Scientist: The target is the bacterial addiction module toxin RelE: MHRLLFTTQAKKDYEALHGKLKAQVDKGLERICKNPHVGKPLGGELKGSRSERVSSFRIIYRIYEKTVEVLVLVIEHRKSVYGGH

The starting antibody Fv, with its heavy chain (HC) and light chain (LC) each numbered sequentially, is: VH: EVQLQESGPSLVKPSQTLSLTCSVTGDSISNFFWSWIRKFPGNKLEYMGYISLGGKTSYHPSLKSRISITRDTSKNQYYLQLNSVTTEDTATYYCASYRGDVWGAGTTVTVSS VL: DIVLTQSPATLSVTPGDSVSLSCRASQSVDDFLHWYQQKSHESPRLLIKYASESLSGIPSRFSGSGSGTDFTLSINSVETEDFGMYFCQQILDNVGTFGGGTKLEIK

A model of the two together, with the target as the first chain:
Amino acid sequence: MHRLLFTTQAKKDYEALHGKLKAQVDKGLERICKNPHVGKPLGGELKGSRSERVSSFRIIYRIYEKTVEVLVLVIEHRKSVYGGH
Amino acid sequence: EVQLQESGPSLVKPSQTLSLTCSVTGDSISNFFWSWIRKFPGNKLEYMGYISLGGKTSYHPSLKSRISITRDTSKNQYYLQLNSVTTEDTATYYCASYRGDVWGAGTTVTVSS
Amino acid sequence: DIVLTQSPATLSVTPGDSVSLSCRASQSVDDFLHWYQQKSHESPRLLIKYASESLSGIPSRFSGSGSGTDFTLSINSVETEDFGMYFCQQILDNVGTFGGGTKLEIK
């Protein structure tokens, strides 16, 4: 299993989770740790990252195979509008 | 390897505050969620609450008015404070990881005059 | 409030028997249910995650099944080291409710 690491933003995102959504995200993080390639590869500005869907949210992360680590970048609502404040 | 150990008094008088410490080794407490669970006489388990990796708390509704979970990241410890205890708070208290995969050995607290 | 009801309260068996322990939820918890074992003088030990997910270091004779409201922990060919308490826990919400437990004891 890969070790989970969190960016400062991802720690804030994870801390804000409550109830069923937190349980679903925790299960998603466990899936990623068991098989980091379950998420879809991302392109564009997020190239090199992957996205794992969890309910209405997604977990965006990077894999570091040499150190057997997963870095969670953000946990965010799908279809969120970027570019606003 | 992560390890947890509870410490605190074994006897507390009714109406006083029960204070326990969980010492964590093998990882930083800032990286995970951490819980307090207790086991009553008669083998009933109660999930008391947790503290998040950012220091936010969530408490069992029946304890909300008298429970406090805090931490000191420099000591790698987190704490349970339970106010206004009664004999019904007599239990073995465990600290545990939020996911339930690591538990302390437990500490038995008796609330008695 | 989610209530978990475990049955039977006590189960007396001979080593080598295969057994099933029940946990029923008052409302659906999907598969957000864990199983724990607690032997005398020990802390609880996580056996099964998410109703049926096996764990490294847990003997393969332990398995879990079910979803929604009805869950089963199965032990194929009970060994003498398996006697003790078994608890289910729902992890759907932040309350984290435990069942009342099933005591597995030698016949």

Colleague: Every structure and effect here is predicted, and none is measured.

Scientist: The first round pairs LC F32L with LC D93E. F32 in CDR-L1 rests on target A23, Q24 and K27, while D93 in CDR-L3 has no steady contact. Which way does binding change?

Colleague: Predicted binding deteriorates, and the variant has no reliable pose. Leucine may cover that helix less well than a ring, but this round cannot separate the swaps. We keep the start as the working design.

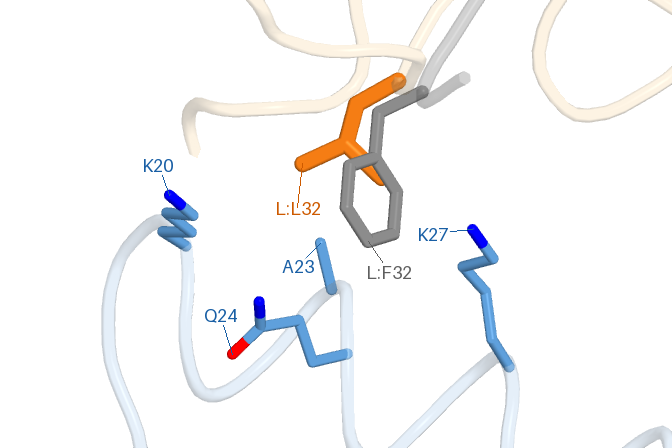
LC F32L beside target K20, A23, Q24 and K27, with the old side chain gray, the new one orange and the target blue. Dashes in these pictures mark polar contacts in a single prediction; the text counts only contacts that most of the models share.

Scientist: HC G54 in CDR-H2 only grazes target E15. Is HC G54Y positive, negative or null for affinity?

Colleague: Most likely null, by prediction. Tyrosine lies against target K11 and E15, so there seems to be room for bulk, but no reward. Glycine stays.

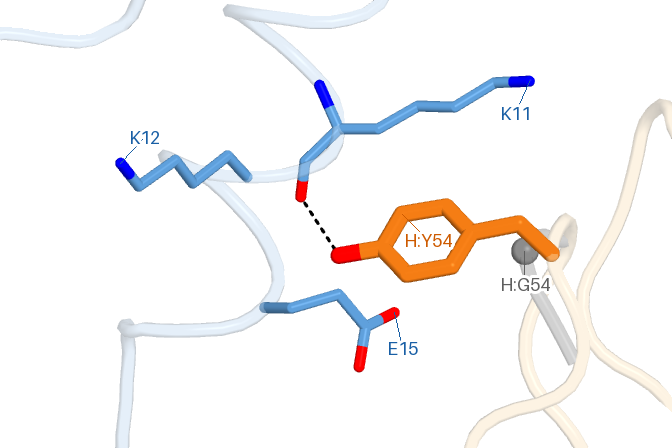
HC G54Y near target K11, K12 and E15, with the old binder overlaid on the new pose.

Scientist: Take HC G54S at the same spot. The variant and the working design bind about equally: true or false?

Colleague: True, as modelled. Serine hydrogen-bonds to target E15 through side chain and backbone, and HC L53 adds a backbone bond to E15 but leaves target K11. Those changes may cancel, and we don't adopt the swap.

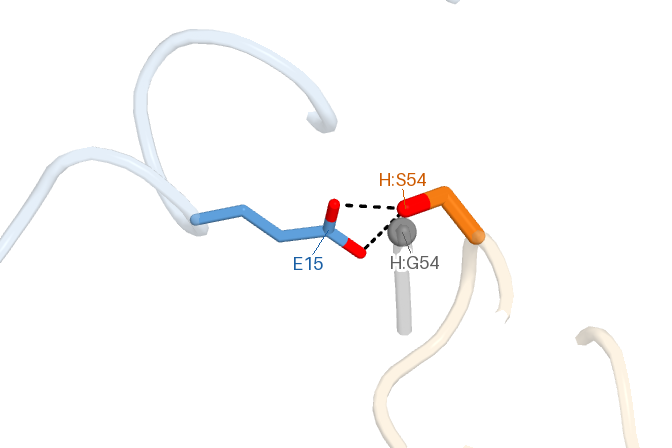
HC G54S beside target E15.

Scientist: LC Y50 in CDR-L2 lies against target K27 and E30 and hydrogen-bonds to E30. Where does LC Y50L push binding?

Colleague: Steeply downward in the prediction, with no dependable pose. Leucine is hydrophobic but lacks the flat ring and hydroxyl that probably suit these long, charged side chains. Tyrosine stays.

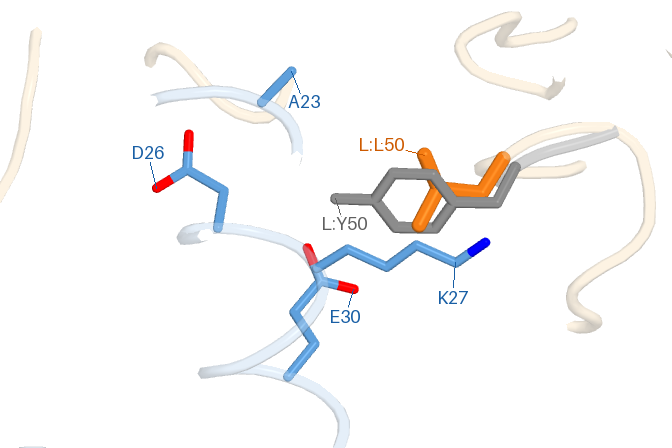
LC Y50L overlaid on the earlier pose, near target A23, D26, K27 and E30.

Scientist: HC S52 in CDR-H2 hydrogen-bonds to target E15, and LC I91 in CDR-L3 brushes target A23. If HC S52G and LC I91V are the only differences, does binding remain the same?

Colleague: No, it is expected to increase, and both enter the working design. G52 has no steady contact and V91 still only brushes A23. However, HC L53 now leans on E15, HC K56 bonds to E15's backbone, and LC E53 is no longer close to the like-charged target E30. Glycine may let CDR-H2 settle better, though neither swap can be credited alone.

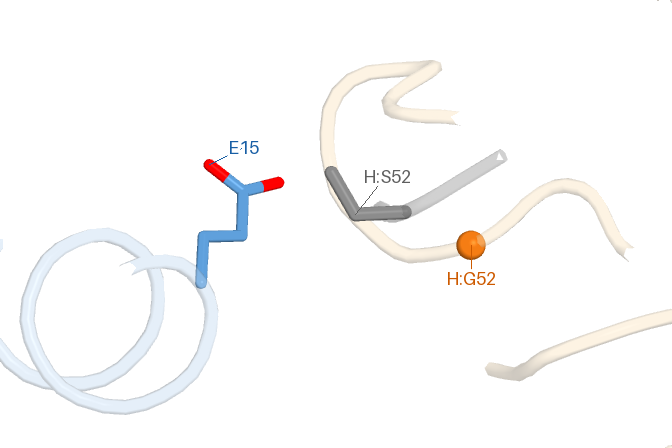
HC S52G beside target E15.

Scientist: Next come HC F32Y and HC G54Q. F32 in CDR-H1 has no steady contact, and G54 now makes a backbone bond to target E15. Does binding move?

Colleague: No change is predicted either way. Y32 skims target R3, while Q54 keeps the E15 bond and meets target K11 and K12. HC S30 gains a backbone bond to K11, and HC G55 and K56 gain them to E15. Perhaps losses offset this: K56's bond to E15's backbone goes, as does the packing of HC L53 on E15 and HC R99 on target E30. Neither swap is kept.

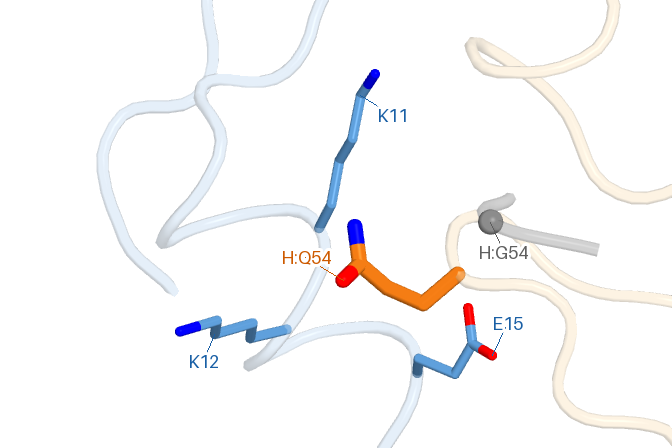
HC G54Q with target K11, K12 and E15.

Scientist: HC S30 in CDR-H1 has no lasting target contact in the working design. How would you rate HC S30T for affinity?

Colleague: The prediction is null, most likely. Threonine makes no steady contact either, which may be why its extra methyl matters little, although HC L53 slips off target E15. We stay with serine.

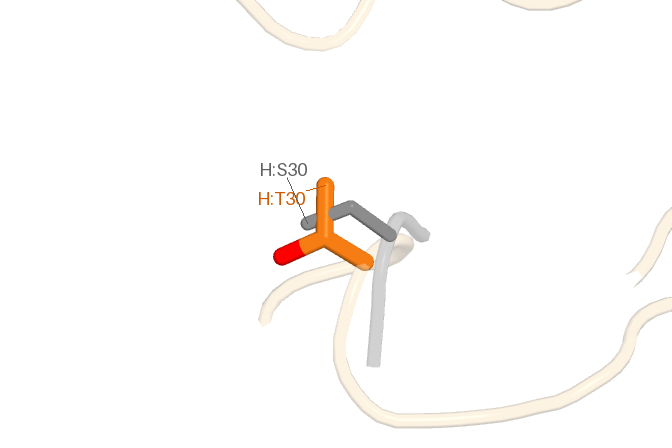
HC S30T, with no target residue near enough to draw.

Scientist: HC R99 in CDR-H3 sits against target E30, and LC D30 in CDR-L1 forms a salt bridge with target K20. With HC R99E and LC D30T, binding is about equal: true or false?

Colleague: False; the variant is predicted to bind far worse, with no trustworthy pose, and is dropped. Glutamate would face an acidic patch, and threonine cannot form a salt bridge. Either or both could be responsible.

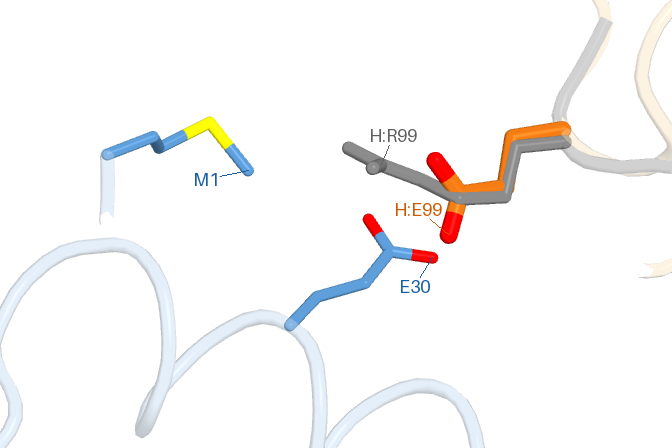
HC R99E overlaid on the earlier pose, near target M1 and E30.

Scientist: Back to LC Y50, with its packing on target K27 and E30 and its bond to E30. In which direction does LC Y50D push binding?

Colleague: Far downward, as computed, and the pose is uncertain. Aspartate could in principle pair with K27, but it sacrifices the ring and would bring negative charge near target D26 and E30. We leave it out.

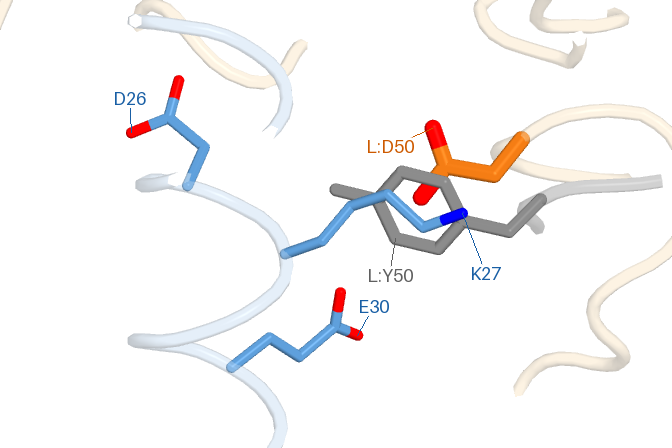
LC Y50D near target D26, K27 and E30.

Scientist: If LC D30Y alone replaces the aspartate paired with target K20, does binding hold level?

Colleague: No, it is predicted to decrease greatly, and no convincing pose emerges. With threonine earlier and tyrosine now, both variants lacking this charge fare badly, which suggests the salt bridge matters. Aspartate stays.

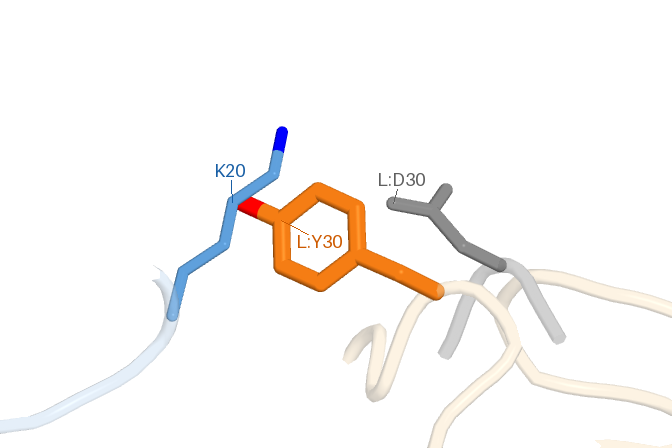
LC D30Y beside target K20.

Scientist: LC Y50V puts a small, branched side chain where tyrosine meets target K27 and E30. What is the direction of any change?

Colleague: Modelled binding deteriorates sharply, with no settled pose, so it is rejected. Leucine, aspartate and valine differ in size and charge, so their shared lack of the ring and hydroxyl is the likeliest cause.

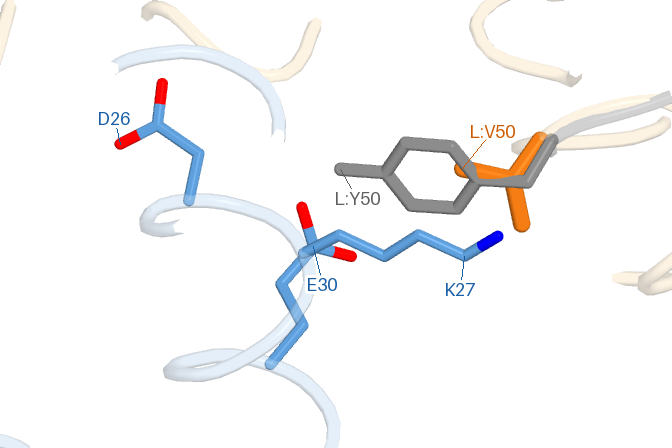
LC Y50V overlaid on the earlier pose, near target D26, K27 and E30.

Scientist: Now HC S30T comes with HC G54Q. S30 has no steady contact, and G54 has its backbone bond to target E15. Positive, negative or null?

Colleague: Most likely positive for predicted affinity, and both join the working design. T30 bonds to target K11 through backbone and side chain. Q54 rests on target K11, K12 and E15 and keeps its backbone bond. HC G55 and K56 add backbone bonds to E15, though HC L53 stops packing there. Since S30T alone and G54Q with HC F32Y change little, these two may cooperate in holding K11.

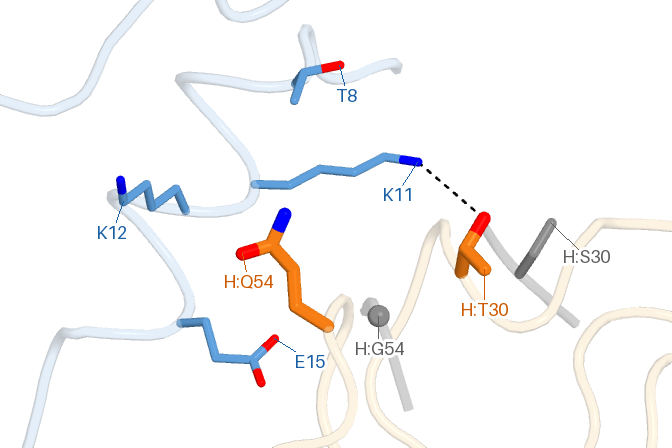
HC G54Q and HC S30T with target T8, K11, K12 and E15.

Scientist: Consider LC F32L by itself, replacing the ring on target A23, Q24 and K27. It binds about as well as the working design: true or false?

Colleague: False; its predicted binding is much worse. Leucine touches target K20 and A23 but misses Q24 and K27. LC Y50 stops packing on target E30, HC L53 leaves target F6, and HC G55 loses its E15 bond. Gains elsewhere, including a salt bridge from HC R99 to target D26, apparently don't compensate. The ring probably helps seat the light chain, so we keep it.

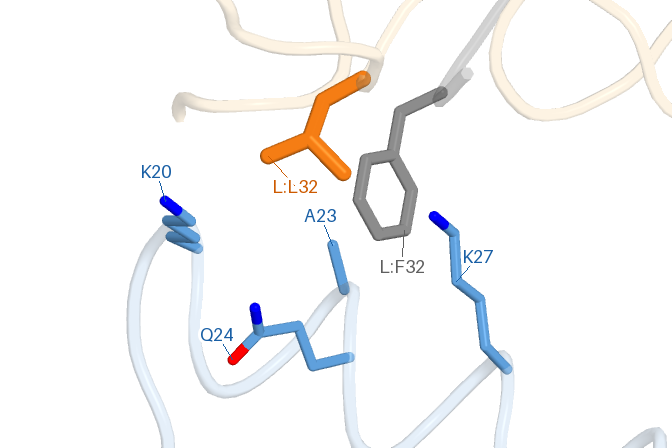
LC F32L beside target K20, A23, Q24 and K27.

Scientist: HC F33 in CDR-H1 lies against target Y14 and K22. Which way does HC F33E push binding?

Colleague: Upward, in the prediction, and it goes into the working design. Glutamate still packs against Y14, now hydrogen-bonds to it, and forms a salt bridge with K22. HC Y50 also comes to rest on K22. These gains seem to outweigh having a like charge near target E15.

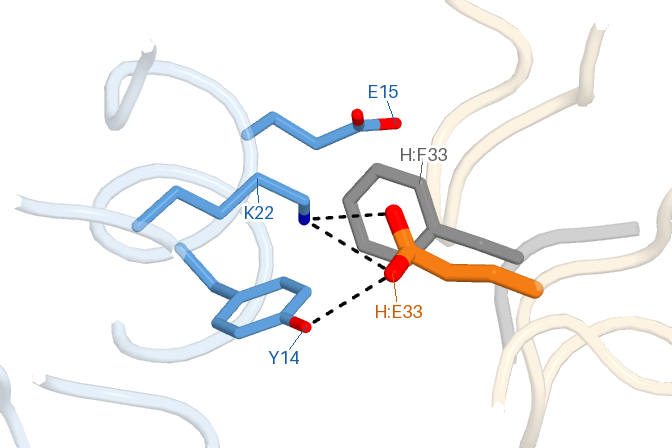
HC F33E with target Y14, E15 and K22.

Scientist: HC T30 has a backbone bond to target K11, and LC Y50 lies on target K27 and E30. Would binding be unchanged with HC T30D and LC Y50N?

Colleague: No, it is expected to fall a long way, and the binder takes a different pose. HC D30 just grazes target K47, while LC N50 packs against and hydrogen-bonds to target R31. Losing the tyrosine fits the earlier rounds, but T30D may contribute too. Neither is kept.

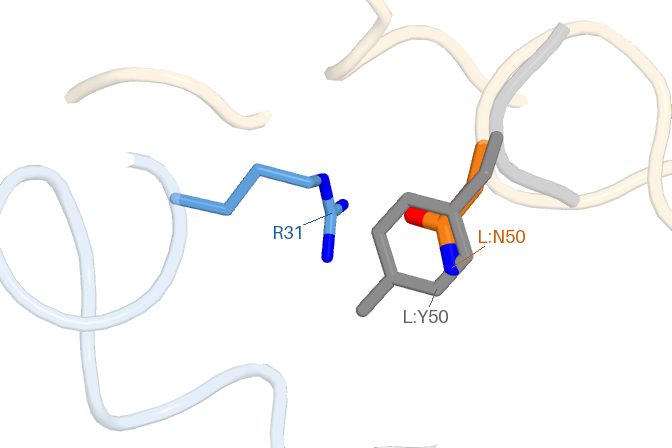
LC Y50N near target R31, with the old binder overlaid on the new pose.

Scientist: Which design comes out best overall?

Colleague: The one carrying HC S30T, F33E, S52G and G54Q with LC I91V. It is predicted to bind far better than the start, with a confidently modelled interface. Its sequence is: VH: EVQLQESGPSLVKPSQTLSLTCSVTGDSITNFEWSWIRKFPGNKLEYMGYIGLQGKTSYHPSLKSRISITRDTSKNQYYLQLNSVTTEDTATYYCASYRGDVWGAGTTVTVSS VL: DIVLTQSPATLSVTPGDSVSLSCRASQSVDDFLHWYQQKSHESPRLLIKYASESLSGIPSRFSGSGSGTDFTLSINSVETEDFGMYFCQQVLDNVGTFGGGTKLEIK

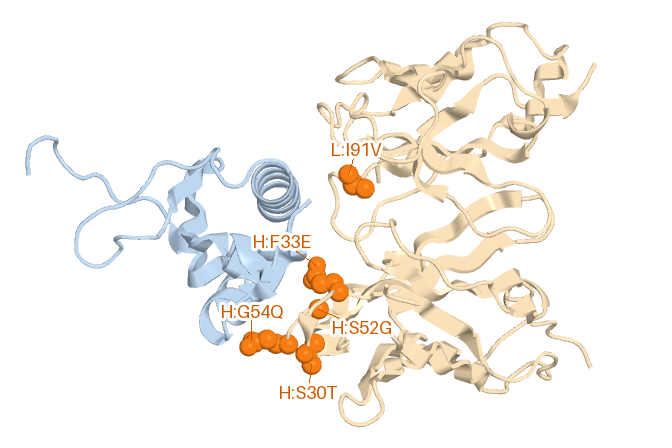
The whole final complex, with the target pale blue, the binder pale orange and side chains that differ from the start as orange spheres.

Scientist: So what does this target want from a binder?

Colleague: The predictions favor aromatic rings at LC 32 and LC 50, covering the target helix from A23 to E30, with complementary charges around them. LC D30, D31 and E53 pair with target K20, K27 and K34, while HC R99 and LC K49 pair with target D26 and E30. Of these charged positions, only LC 30 is probed alone.

On the heavy chain, they favor glutamate at 33 for target Y14 and K22, and threonine at 30 together with glutamine at 54 around target K11. HC L53 supplies hydrophobic packing on target F6, K11 and Y14, and the CDR-H2 backbone holds target E15. Glycine at HC 52 and valine at LC 91 are supported only as a pair.

They disfavor losing either light-chain ring or the acid at LC 30 and, less certainly, reversing the charge at HC 99. Extra bulk alone at HC 54 brings no predicted gain.